# Design review: a minibinder for an alpha/beta hydrolase fold protein

The target is an alpha/beta hydrolase fold-3 domain-containing protein from Verrucomicrobiota, and the sequence used may be a single domain of it. The site considered here comprises a beta strand and the helices and loops around it.

Target sequence: MSAYDAESDDKTISAKPNALVLFNPAMNIATLFRQRKTGDGPMTLELAEAITPNNFVSKDTPPAILFFGTADKLKAGGDEYVKKATELGLRTEMWSAADMPHGFFNKEPWIQVTAKKMDEFLASLGYLGGEPTIKLPENAPSLKHEN

Starting binder, 69 residues: MKRIEIPPYPYDPEDPDELLAMVAVIEWDEEQITIRAGNLEITIDARPRDDPKLDRELLYEAMAAVLSS

All structures and changes in binding described here are computational predictions, not laboratory measurements. Every replacement is made in the binder, and each mutant is compared with its parent, the best design at that point.

## The binder's helix and loops

Lysine 53 to arginine, in a loop, is predicted to be neutral. The positive charge is conserved, and neither the starting binder nor this mutant can be placed reliably on the target.

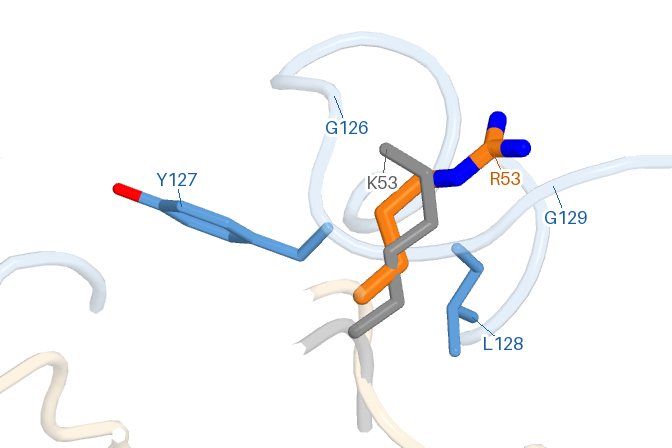
Lysine 53 to arginine near target Gly126 to Gly129, with the old side chain gray, the new one orange and target residues blue. Dashes in these pictures mark polar contacts in a single prediction; the description keeps to bonds found in a majority of the models.

Leucine 19 to isoleucine in a loop, with leucine 67 to phenylalanine in the helix, leaves predicted binding about the same. Both positions stay hydrophobic, and the binding mode stays uncertain.

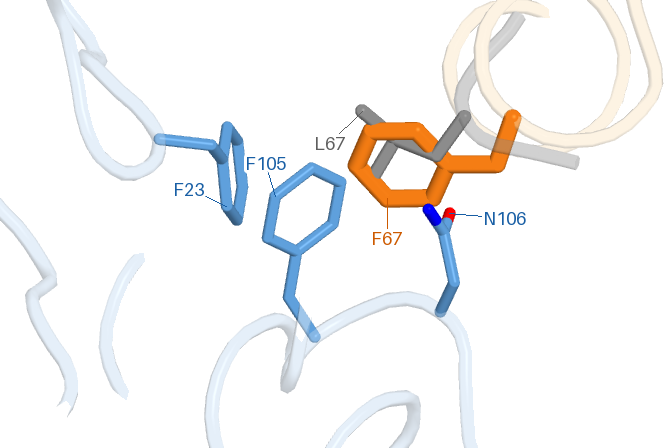
Leucine 67 to phenylalanine, with target Phe23, Phe105 and Asn106.

Pairing proline 52 to glycine with methionine 63 to leucine is also predicted to be neutral. A more flexible loop and a branched helix side chain do not settle the binder's placement.

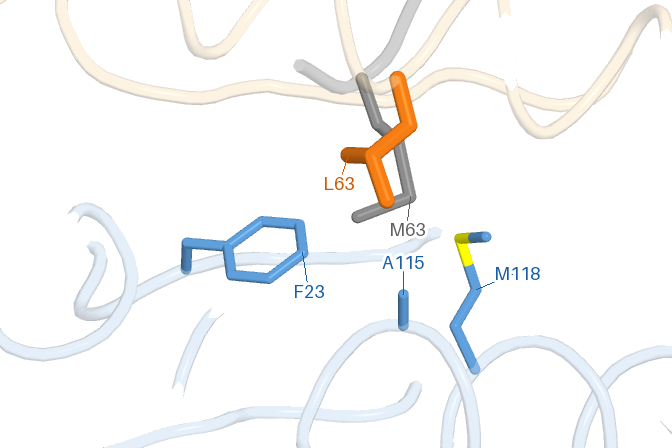
Methionine 63 to leucine, with target Phe23, Ala115 and Met118.

Leucine 54 to lysine with leucine 59 to phenylalanine gives a poorer predicted binder. The loop gains charge and the helix gains bulk, but there are no dependable contacts to explain the decline.

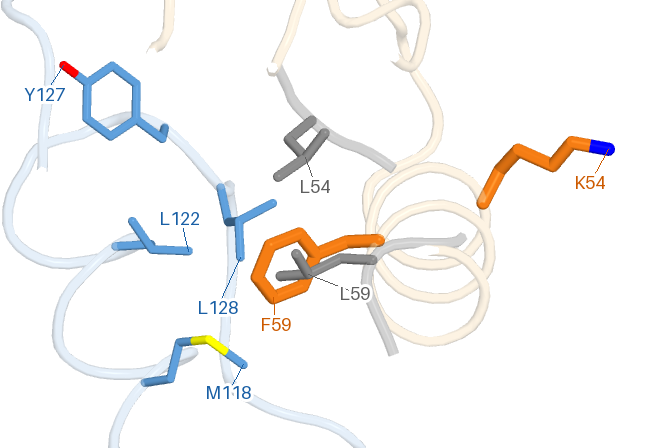
Leucine 54 to lysine and leucine 59 to phenylalanine, with target Met118, Leu122, Tyr127 and Leu128.

Arginine 56 to leucine is predicted to be deleterious. It removes a charged hydrogen-bond donor from the helix, though with the placement unresolved the cause is unclear.

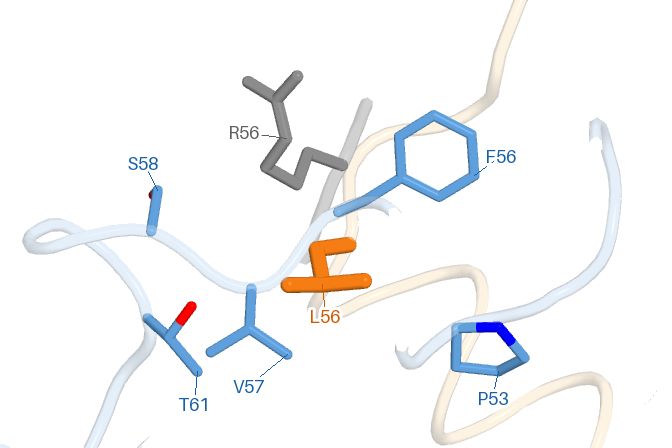
Arginine 56 to leucine near target Pro53, Phe56 and Val57, with the parent overlaid on the mutant's pose.

Proline 16 to tyrosine, in a loop, with arginine 56 to alanine likewise lowers predicted binding. Losing Arg56 may be the cause shared with the previous mutant, but this complex is too uncertain to tell.

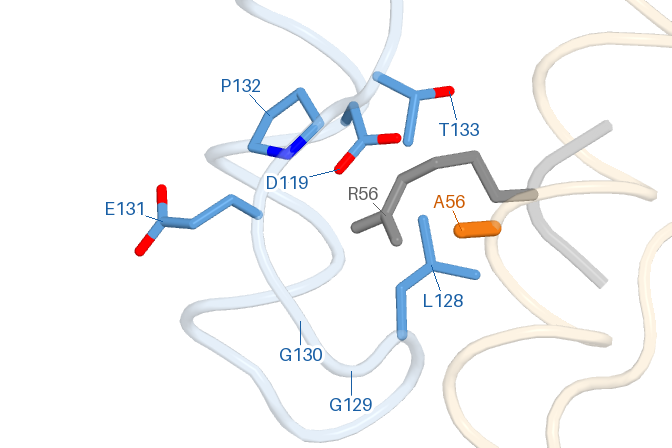
Arginine 56 to alanine, with target Asp119 and Leu128 to Thr133.

## The binder's first strand and its surroundings

Proline 7 to isoleucine with methionine 63 to leucine gives a far better predicted binder, which becomes the parent. The complex is now well defined. Binder Ile7 makes backbone hydrogen bonds with target Val21 and Phe23 and rests against Leu22, while binder Leu63 meets target Phe23, Ala115 and Met118.

Proline has no backbone NH to donate, so replacing it plausibly lets the binder's strand pair with the target's. Leu63 brought no gain alongside Gly52, but Ile7 is never tested alone, and both may be needed.

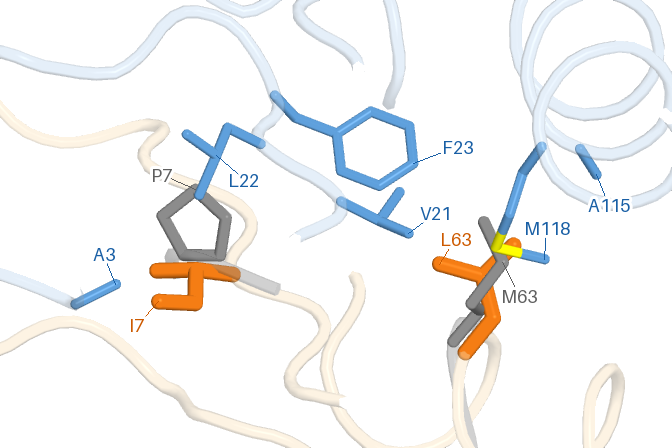
Proline 7 to isoleucine and methionine 63 to leucine, with target Val21 to Phe23, Ala115 and Met118.

Glutamate 5 to methionine with isoleucine 6 to lysine is predicted to be strongly deleterious. In the parent, Glu5 pairs through its backbone with target Ala19 and Val21, and Ile6 lies against target Val21, Phe23 and Met118. The mutant loses its defined placement. Pushing a charge into that hydrophobic patch is a likely cause, although the two replacements are not separated.

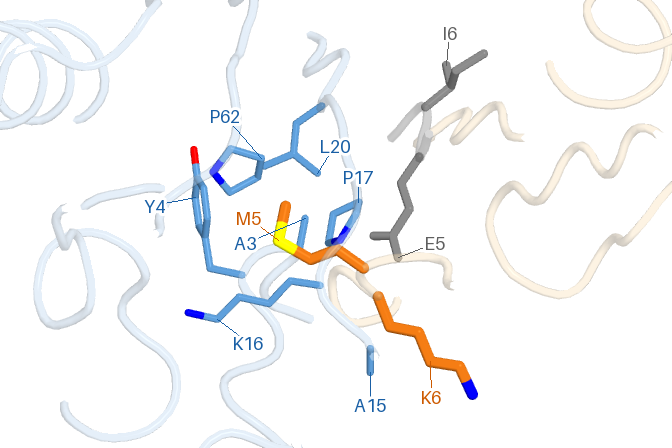
Glutamate 5 to methionine and isoleucine 6 to lysine, overlaid on the parent's pose near target Tyr4, Pro17 and Leu20.

Tyrosine 9 to glutamine with glutamate 14 to leucine is predicted to be beneficial, and both are carried forward. Binder Gln9 keeps the tyrosine's backbone pairing with target Phe23. It gives up hydrogen bonds to target Asn24 and His102 but still touches both, and gains one to the backbone of Ala26. In the following loop, Glu14 had no lasting partner, whereas Leu14 reaches target Leu32 and Phe33. Either the new polar bond or the added hydrophobic cover could account for the gain.

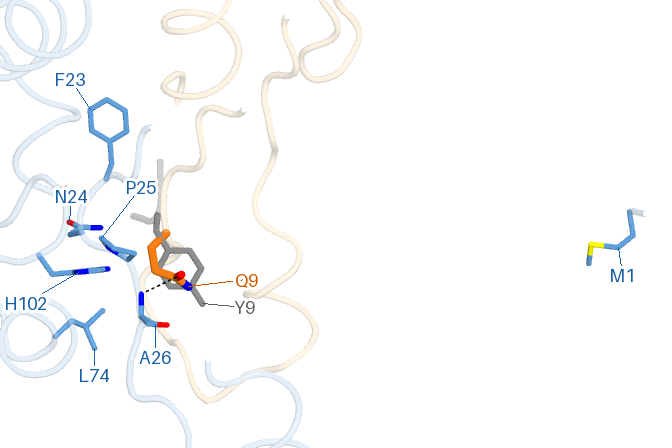
Tyrosine 9 to glutamine, with target Phe23 to Ala26, Leu74 and His102.

Glutamate 5 to glutamine with proline 16 to arginine yields a poorer predicted binder. Gln5 retains the strand pairing and adds hydrogen bonds to the target backbone at Ile13 and Ala15, but Arg16 loses the proline's contacts with target Pro42, Met43 and Leu47. Arginine may suit this loop badly, though either replacement could be responsible. Extra hydrogen bonds do not guarantee a better prediction.

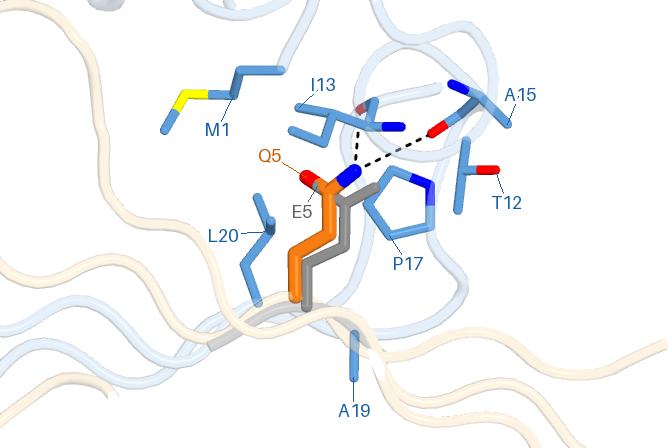
Glutamate 5 to glutamine, with target Ile13, Ala15, Pro17, Ala19 and Leu20.

Glutamate 5 to aspartate with glutamine 9 to phenylalanine is predicted to be neutral, so the parent stays. Both positions keep their backbone pairing, and Phe9 trades the hydrogen bond to target Ala26 for contact with Leu74 and a backbone bond to His102. This suggests that the backbone matters more than the side chain at these two positions.

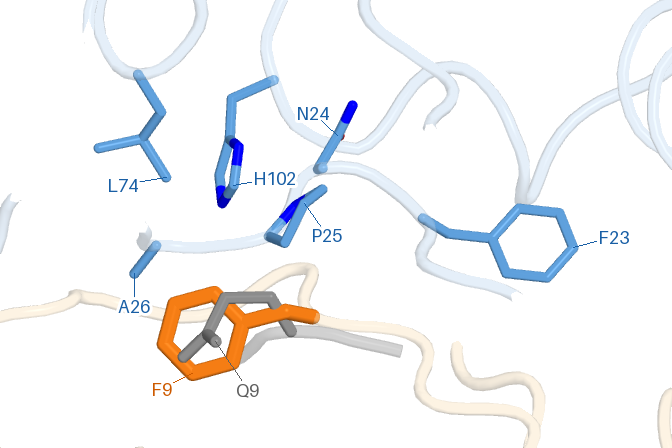
Glutamine 9 to phenylalanine, with target Phe23, Ala26, Leu74 and His102.

Proline 8 to valine produces a better predicted binder and is kept. Pro8 touched only target Phe105, while Val8 contacts both Phe23 and Phe105. Next door, binder Gln9 gains backbone hydrogen bonds to target Asn24 and His102 and loses its bond to Ala26. Beta-branched valine favors extended strands, so it probably improves both the local geometry and the fit against the aromatic rings.

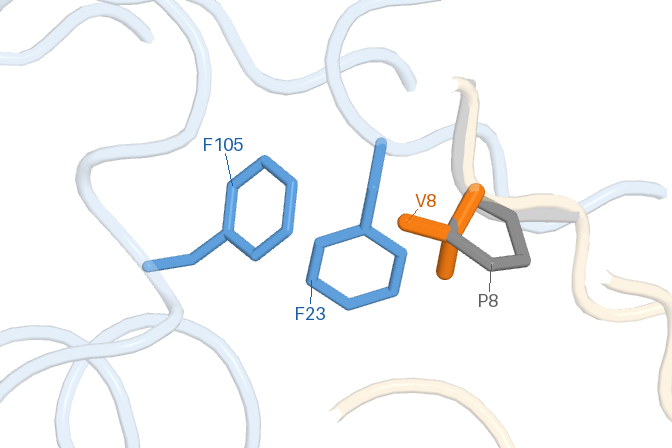
Proline 8 to valine, with target Phe23 and Phe105.

## The flanking loops and the start of the helix

Glutamate 18 to aspartate with aspartate 50 to tyrosine is predicted to be deleterious. Neither loop position holds a target contact before or after. Binder Leu54 loses its packing against target Tyr127 while binder Leu19 picks up target Met43, so the effect may be indirect.

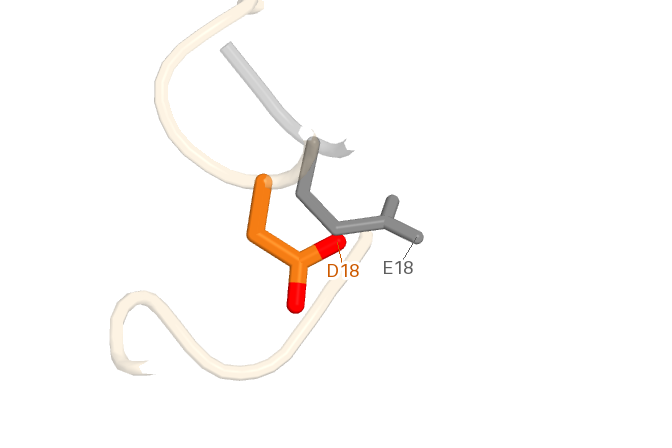
Glutamate 18 to aspartate, with no target residue near enough to show.

Proline 16 to threonine makes little difference to predicted binding and is not adopted. The proline's contact with target Pro42 disappears, as does that of binder Tyr60 with target Thr133, while binder Leu19 reaches target Met43. The Pro42 contact appears dispensable, or at least replaceable.

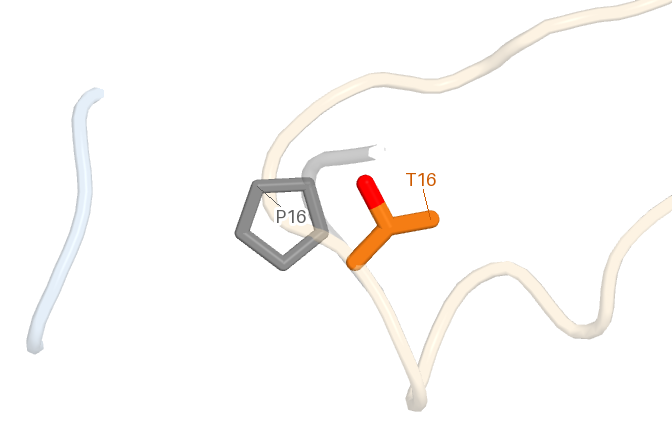
Proline 16 to threonine, with the parent overlaid on the mutant's pose and no target residue nearby.

Aspartate 50 to tyrosine on its own gives a poorer predicted binder. It could therefore account for the earlier decline alongside Asp18. Neither side chain engages the target, and the contacts offer no explanation.

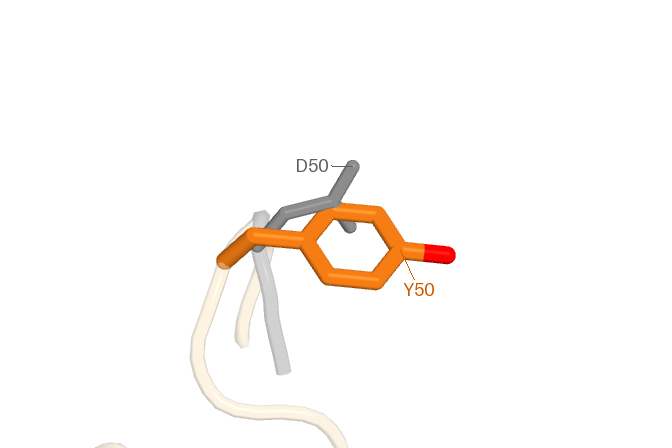
Aspartate 50 to tyrosine, with no target residue within drawing range.

Leucine 54 to lysine with glutamate 57 to alanine is predicted to be strongly deleterious. Binder Leu54 pairs its backbone with target Tyr127 and nestles against Tyr127 and Leu128, while Glu57, in the helix, hydrogen-bonds to target Thr133. Neither new residue keeps a stable contact, and binder Lys53 loses its bond to target Gly126. The binder seems to lose much of its hold on this target loop, though each replacement's share is unknown.

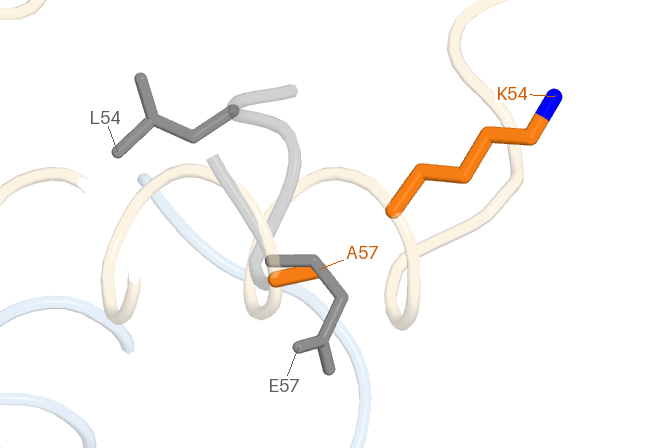
Leucine 54 to lysine and glutamate 57 to alanine, with the parent overlaid on the mutant's pose and no target residue nearby.

For proline 10 to aspartate with proline 13 to valine, the prediction is neutral and the parent is retained. Asp10 only grazes target His102, where Pro10 made a backbone hydrogen bond, and Val13 gives up contacts with target Ala26, Ile29 and Leu74. These loop contacts apparently contribute little.

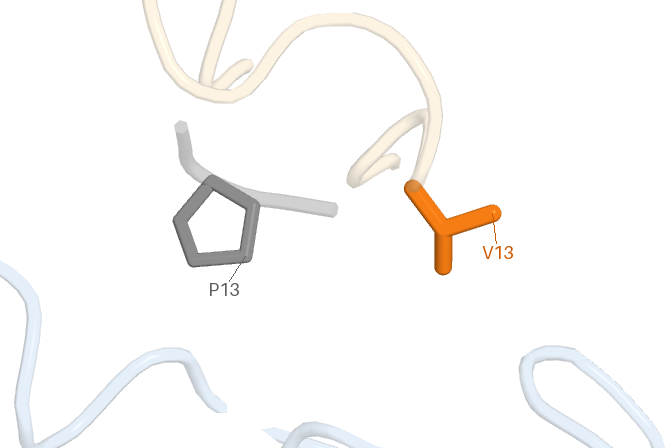
Proline 13 to valine, with the parent overlaid on the mutant's pose and no target residue close enough to show.

## The whole interface

The best design is the mutant that introduced Val8, which also carries Ile7, Gln9, Leu14 and Leu63. It is a far better predicted binder than the start, with a confidently modelled interface.

Final binder: MKRIEIIVQPYDPLDPDELLAMVAVIEWDEEQITIRAGNLEITIDARPRDDPKLDRELLYEALAAVLSS

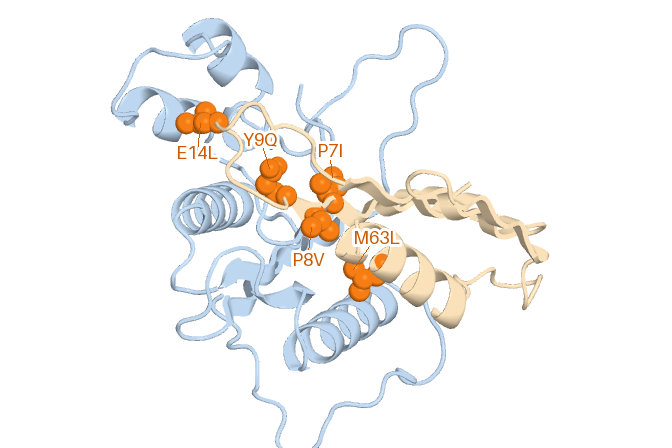
The final complex, with the target pale blue, the binder pale orange and side chains that differ from the start as orange spheres.

The predictions favor a binder strand that pairs with target Asn18 to Phe23 through the backbones of positions 3, 5, 7 and 9. They favor beta-branched hydrophobic residues at positions 6 to 8, against target Leu22, Phe23, Phe105 and Met118, while the side chains at 5 and 9 appear more flexible in identity. Binder Leu59, Leu63 and Leu67 extend the modelled hydrophobic surface from the helix, and Leu14 may help near target Phe33.

Around the target loop from Gly126 to Thr133, the predictions favor keeping hydrophobic Leu54, hydrogen-bonding Glu57 and positively charged Arg56, which forms a modelled salt bridge with target Asp119. They argue against proline at binder positions 7 and 8, lysine at 6 and 54, and tyrosine at 50. Of those warnings, only the ones at 8 and 50 rest on single replacements.